# Nanobody replacements at the interface with a Skermanella hydrogenase expression/formation protein

The target is a hydrogenase expression/formation protein from Skermanella: MANPVIERLIGIEGCPVVTAENVDEFLALDGMVVLFFTGDPRQRPESNDVAVVLREMSSVFPGQIRVGIVDQAAEESLKPRFGVLVVPTLVYLRQGKFVGLIPRIQDWQVYIEKTRGFLAAA

The starting nanobody, numbered sequentially along its chain, is: QVQLVESGGGMVQPGGSLRLSCAASGFTVSSFFMSWVRRAPGKGPEWVSDIDAGSGRTYYADSVKGRFTISRDNAKNTLYLQMNSLKPEDTALYYCVKYSDNPPENPISWGQGTQVTVSS

Here is the predicted structure of the unmutated complex.
Amino acid sequence: MANPVIERLIGIEGCPVVTAENVDEFLALDGMVVLFFTGDPRQRPESNDVAVVLREMSSVFPGQIRVGIVDQAAEESLKPRFGVLVVPTLVYLRQGKFVGLIPRIQDWQVYIEKTRGFLAAA
Amino acid sequence: QVQLVESGGGMVQPGGSLRLSCAASGFTVSSFFMSWVRRAPGKGPEWVSDIDAGSGRTYYADSVKGRFTISRDNAKNTLYLQMNSLKPEDTALYYCVKYSDNPPENPISWGQGTQVTVSS
């Protein structure tokens, strides 16, 4: 059963679903891209909290990041490629290069500070 | 060519302290996103702490915040984890981890791990 906030990211906010078939196209987008590895939201309620954070981050960083939701069927195959050890995790990349990640749910300030740092480093 | 060698683990009583070291070769520690990750018996890997490339800004899992401190010594090319107020649930094999800046090649380089055991 999907998480309602994650469903709204896809259906209302227009975040693409990233699969093993389209991941390279997603990584080729200009600017900073963010892969959201959710795990099973029914077993990991903190994935809902990360989804809420992502919705709010669009206000803080307008046009500066593009979020893709990793399809649950693709997670196990994509996790090793992107160094994902725990879920939920946000992975930041630019032009196909790893920039950084934010594992698990963190305080709001951590998301803001890490995202600013990743944008500045890239 | 990349090499990560952890040391400093051991057996300690609850409330005790340990300092883990990760001697790096084949790359410059300050140029890469680095982490400490642990694996407790019967559990999957658990993220403990990060230090960002360049800036050196640090981050911690809630379970260790206030007790553990990640740092690095650029002159010695070494990453550290200072662990204070240790608890039995901190018992694990602790790994130093370097993230690749060029996936999909080996995205993560792991050390061999150093065992931390906290028991009374």

All structures and effects described here are computed predictions, and none has been confirmed by experiment.

## The CDR loops around target F98 and L101

The mutant F33P/Y99A/I108T shows a large decrease in predicted affinity from the starting design. Originally, binder F33 in CDR1 rests against target F98, G100, L101 and F118. In CDR3, Y99 lies on target G83, F98 and L101, and I108 on target G83 and L85. The mutant has no reliable pose, but removing aromatic rings and making an aliphatic side chain polar probably leaves this hydrophobic surface poorly covered.

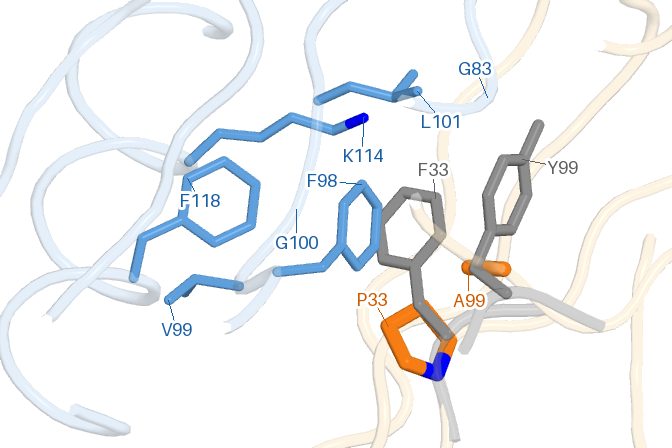
F33P and Y99A are overlaid on the starting pose near target F98, L101 and F118, with old side chains gray, new ones orange and target residues blue. In every panel, a dashed line is a polar contact in that particular model; the description keeps to bonds found in a majority of the models.

Predicted affinity decreases with D52T/S100N/D101E. The original binder residues only graze the target: D52 at K114 and F118, S100 at F98, and D101 at K97 and F98. The mutant cannot be placed with confidence, and such marginal contacts do not explain the loss.

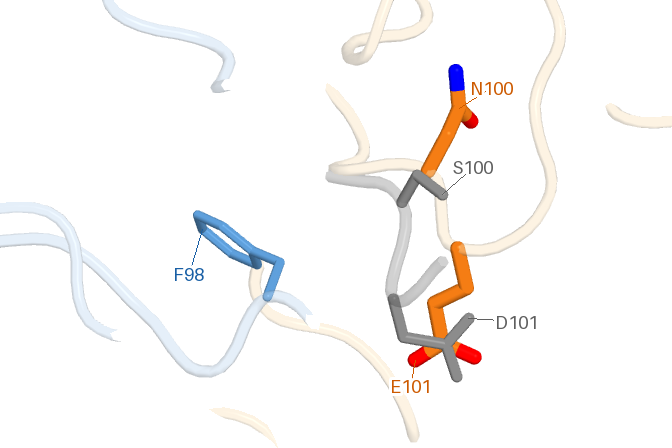
D101E and S100N are overlaid on the starting pose beside target F98.

D101K increases predicted affinity and becomes the running best. Where the aspartate brushes target K97 and F98, binder K101 forms a main-chain hydrogen bond with the backbone of F98, a strand residue. Neighbouring binder N102 also gains a hydrogen bond to target K97. Because the lysine bonds through its backbone, the benefit may come from how the loop settles against the strand.

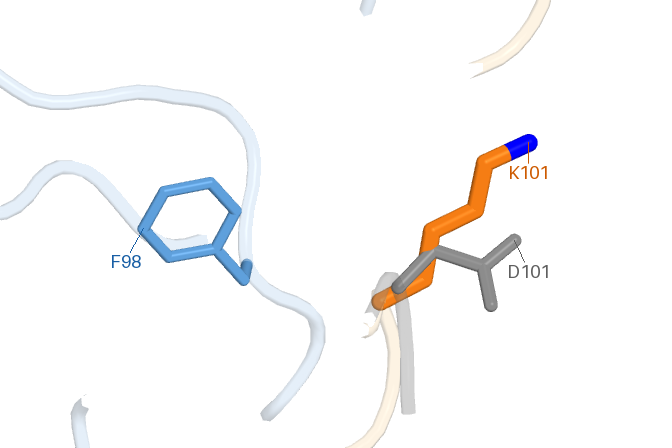
D101K is shown beside target F98.

With F33W/Y59D/Y99M, predicted affinity decreases sharply. In the running best, binder F33 and Y99 share target F98 and L101, while Y59 in CDR2 leans on V110 and K114 of a target helix. The mutant's placement is uncertain. Tryptophan may crowd its site, and neither aspartate nor methionine offers the flat face of a tyrosine.

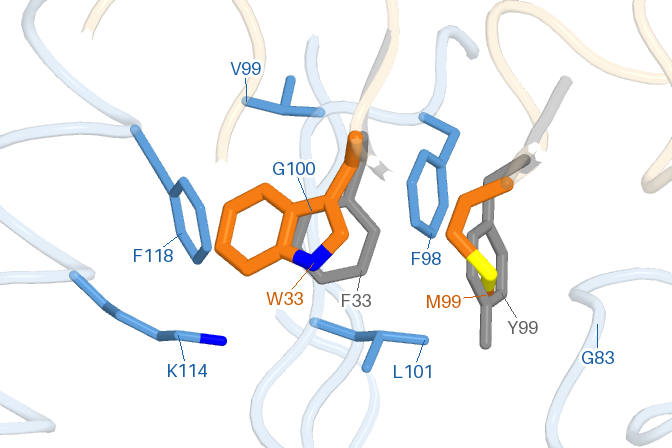
F33W and Y99M are superimposed on the earlier pose near target F98, L101 and F118.

P103I alone causes a large decrease in predicted affinity. Binder P103 sits against target F82, and no dependable pose emerges for the isoleucine. Proline restricts the backbone and may help shape CDR3 in this particular sequence.

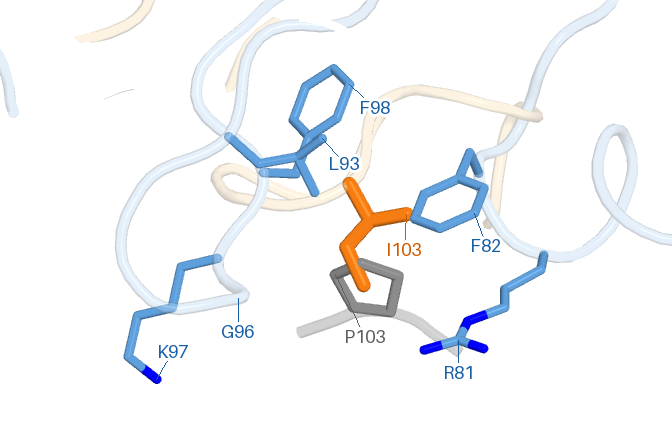
Binder P103I is overlaid on the earlier pose near target R81, F82 and F98.

Predicted affinity decreases steeply for F33P/Y99F/N102L. The mutant removes the binder ring lying on target F98, G100 and L101, the hydroxyl of binder Y99, and the asparagine that hydrogen-bonds to target K97. It yields no trustworthy complex, and any of these losses could contribute.

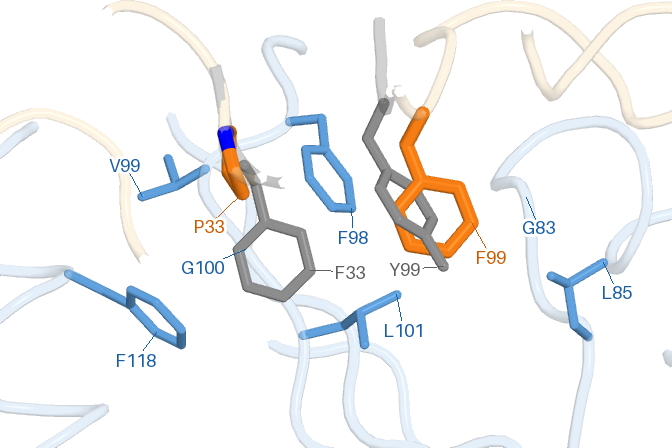
Y99F and F33P are laid onto the earlier pose near target L85, F98 and L101.

F33Y/Y59F/I108V greatly decreases predicted affinity and leaves the pose unresolved. The replacements are conservative: a hydroxyl is added to the ring on target F98 and L101, another is removed from the ring on target V110 and K114, and the side chain on target G83 and L85 is shortened. The result suggests that at least one of these sites needs a close fit.

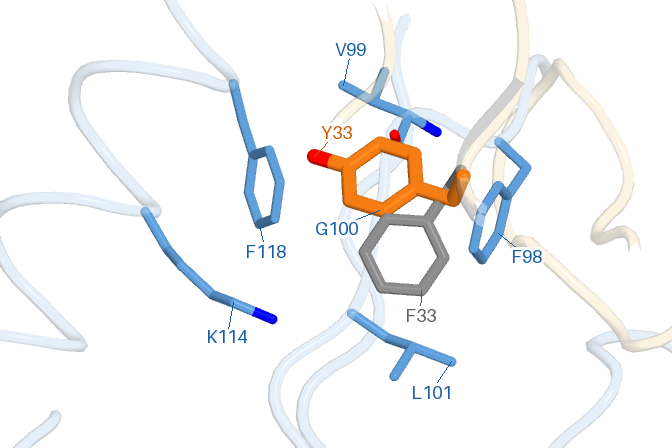
F33Y is overlaid on the earlier pose among target F98, G100, L101 and F118.

## CDR2 and CDR3 near target K114, K97 and F82

Predicted affinity increases with R57S/N102D/P103I, and all three replacements are carried forward. Binder R57 only skims target E113, and the serine makes no lasting contact. Binder D102 turns the hydrogen bond with target K97 into a salt bridge, while I103 reaches target R81 and F98 as well as F82. Since P103I is unfavourable alone, its effect appears to depend on its companions. One possibility is that the salt bridge holds the loop in place without the proline.

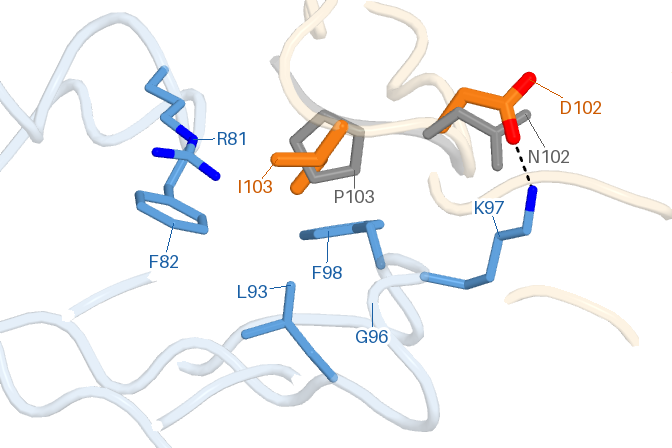
Binder P103I and N102D are shown with target R81, F82, K97 and F98.

D52T/G54Y/S100N increases predicted affinity and takes over as the running best. Before the change, binder D52 forms a salt bridge with target K114 and rests on F118, whereas threonine only grazes both. Binder position 54 makes no steady contact either way, and position 100 stays at the fringe of target F98. Elsewhere, binder F33 gains target F118 and P45 gains target L85, while Y99 loses target G83. Better hydrophobic seating may outweigh the lost salt bridge, but no single replacement can be credited.

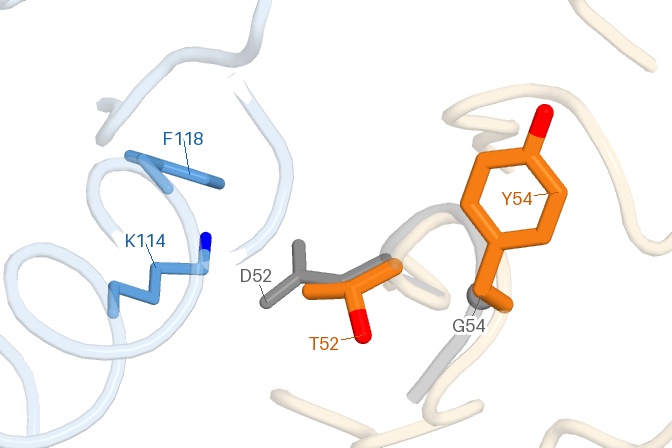
D52T and G54Y are shown with target K114 and F118.

S30R/N100S/I103V brings a large decrease in predicted affinity. Binder position 30 still has no steady partner, position 100 still brushes target F98, and V103 keeps the isoleucine's contacts while adding target L93. Binder D62, however, now lies near the like-charged target D107. Binder W47 loses target V86, and target G83 loses binder P107 while regaining Y99. These indirect shifts may matter, since the replaced sites themselves explain little.

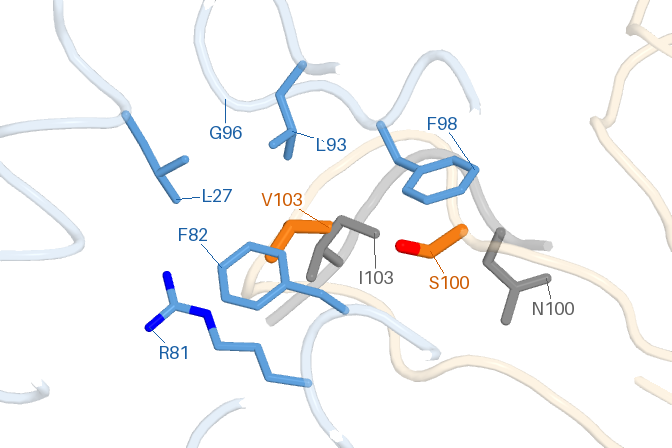
I103V and N100S are shown near target R81, F82, L93 and F98.

For the single replacement D50E, predicted affinity decreases sharply. Both acids form a salt bridge with target K114, and the mutant even adds contacts from binder Y59 to target E113 and from I103 to target L93. The contacts do not account for the loss, although the longer glutamate may make the same bridge with poorer geometry.

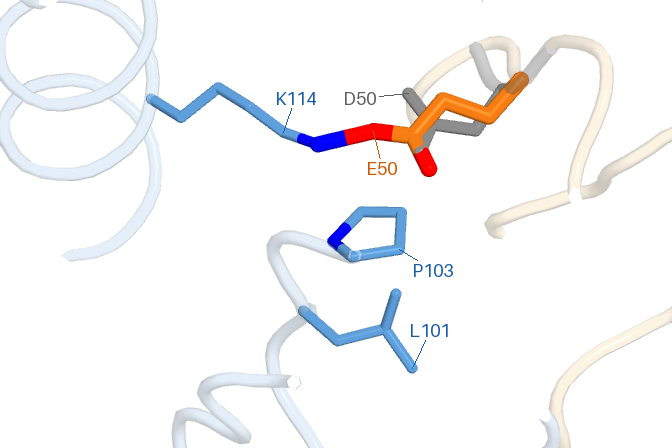
D50E is shown with target L101, P103 and K114.

## The target strand at F98 and its neighbouring helices

F33V strongly decreases predicted affinity. The binder phenylalanine lies against target F98, G100, L101 and F118, but valine makes only glancing contact with target F98, V99 and L101. This isolated replacement suggests that hydrophobicity is not enough at position 33, where the ring's reach lets it span strand and helix.

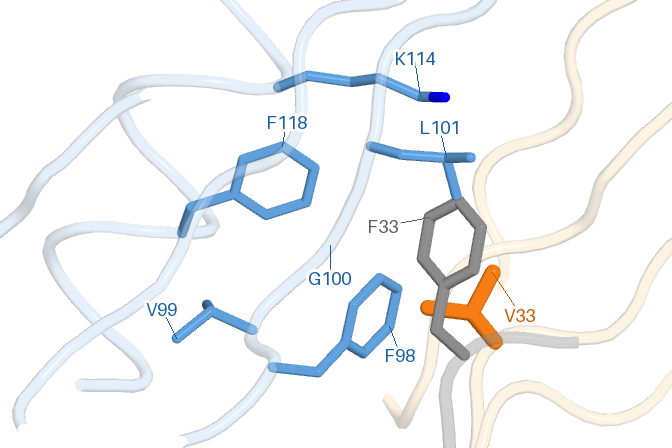
F33V is shown against target F98, V99, L101 and F118.

A large decrease in predicted affinity follows T52W/Y59I/P107A. Binder W52 presses on target L101, I102, K114 and F118, far more than threonine touches, while position 59 trades target V110 and K114 for I102. Binder A107 keeps target F82, gives up R81 and G83, and forms a backbone hydrogen bond with P80. Binder W47, S57 and Y99 pick up new contacts, but F33 loses target F118, P45 loses target L85 and W47 loses target Q106. The added contacts apparently fail to make up for those displaced.

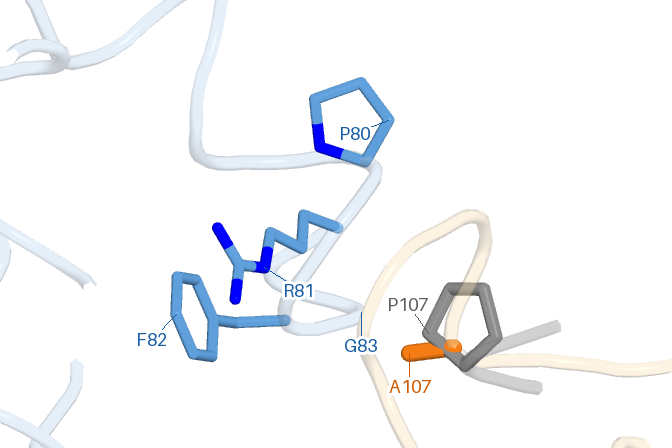
P107A is shown beside target P80, R81, F82 and G83.

Predicted affinity decreases greatly with F33W/T52S/Y99F, for which no reliable pose is found. Binder T52 has little contact to lose, whereas F33 and Y99 both cover target F98 and L101. An oversized ring at 33 or a missing hydroxyl at 99 is therefore a plausible cause.

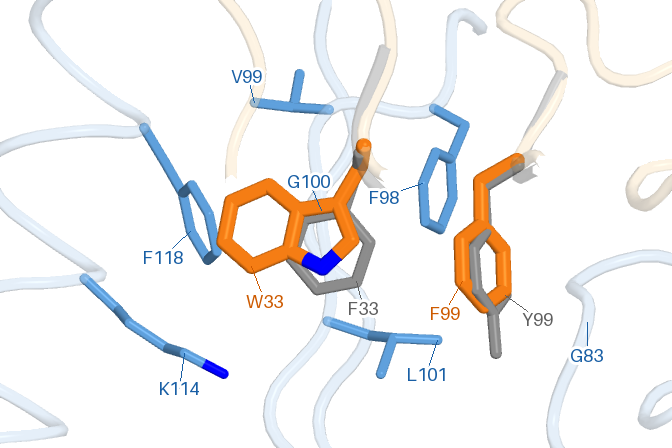
F33W and Y99F are superimposed on the earlier pose near target F98, L101 and F118.

I103P/N106T/P107A leaves predicted affinity essentially unchanged, and the running best is retained. Proline at binder position 103 merely grazes target R81, giving up the isoleucine's hold on R81, F82 and F98. Binder position 106 has no steady contact before or after, and A107 keeps target R81 and F82. Target G83 passes to binder Y99, and binder P45 loses target L85. The side-chain packing of I103 thus seems dispensable in this combination.

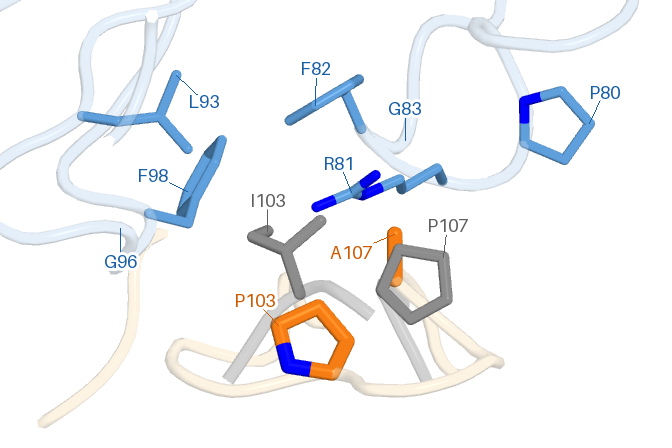
P107A and I103P are shown near target R81, F82, G83 and F98.

With Y99W/K101D/I103P, predicted affinity decreases steeply. The mutant enlarges the ring on target F98 and L101, removes the isoleucine on target R81, F82 and F98, and reverses the favourable D101K. Its pose is uncertain, so crowding and loss of the backbone bond to target F98 remain inferences.

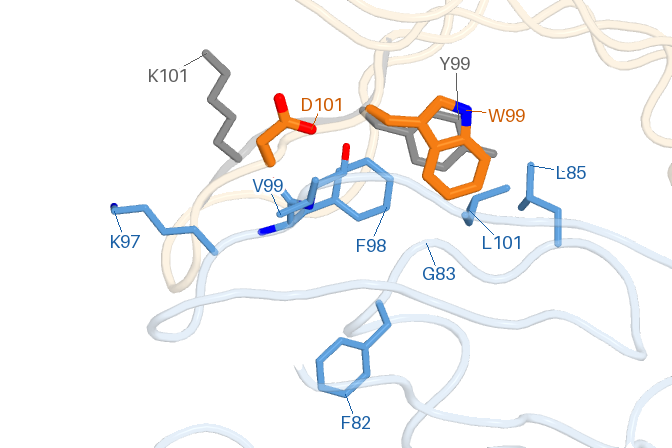
Y99W and K101D are overlaid on the earlier pose near target K97, F98 and L101.

Y59P/Y99L/N100H produces a large decrease in predicted affinity and cannot be positioned reliably. Binder N100 is peripheral, but Y59 covers target V110 and K114, and Y99 covers target F98 and L101. Losing both rings probably costs packing, and proline may also distort the binder backbone.

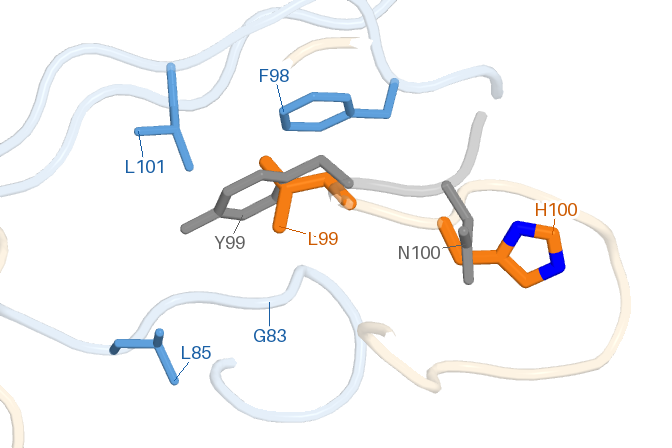
Y99L and N100H are laid onto the earlier pose near target G83, L85, F98 and L101.

Predicted affinity decreases sharply with Y59R alone. The binder tyrosine lies on target V110 and K114, and the arginine mutant gives no dependable pose. A flexible, positive side chain is likely a poor substitute for a ring next to a valine and a positively charged lysine.

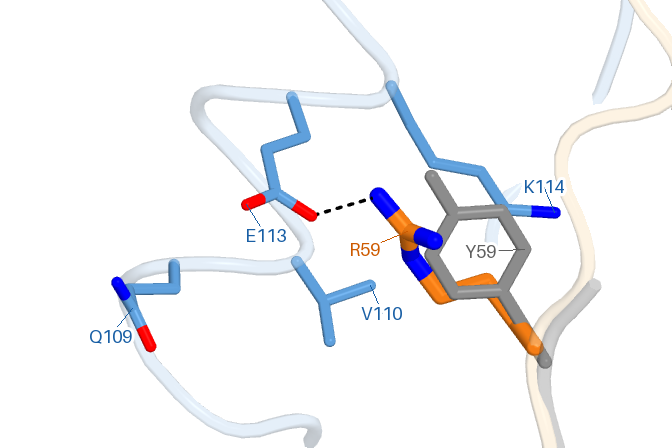
Y59R is overlaid on the earlier pose beside target V110, E113 and K114.

## The interface as a whole

The best design carries D52T/G54Y/R57S/S100N/D101K/N102D/P103I. Its predicted affinity is far above that of the starting nanobody, and its interface is modelled with confidence.

Its sequence is: QVQLVESGGGMVQPGGSLRLSCAASGFTVSSFFMSWVRRAPGKGPEWVSDITAYSGSTYYADSVKGRFTISRDNAKNTLYLQMNSLKPEDTALYYCVKYNKDIPENPISWGQGTQVTVSS

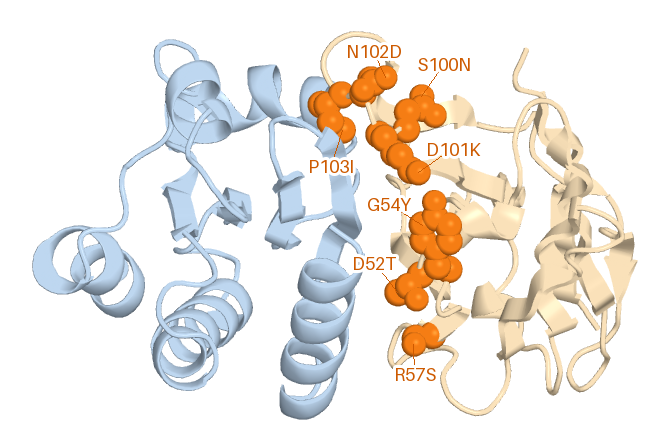
The whole final complex is shown with the target pale blue, the binder pale orange and side chains that differ from the start as orange spheres.

The predictions favor a binder that covers target F98 and L101 with aromatic rings, phenylalanine at 33 and tyrosine at 99. The evidence is direct for F33, whereas Y99 is only ever replaced alongside other residues. At the target helix, they favor tyrosine at binder position 59 against V110 and K114, and the short acid D50 paired with K114. Binder V37, P45, I108 and W110 surround target L85 with nonpolar side chains, and W47 rests on target V86, P103 and Q106, although none of these binder positions is tested alone.

In CDR3, the predictions favor lysine at 101, whose backbone bonds to target F98. Aspartate at 102, opposite target K97, is supported as part of a combination, and the choice of isoleucine or proline at 103 depends on the surrounding sequence. The clearest things to avoid are a small side chain at 33, a longer acid at 50 and arginine at 59. Replacing several of the central aromatic residues together is consistently unfavourable, and extra contacts do not by themselves raise predicted affinity.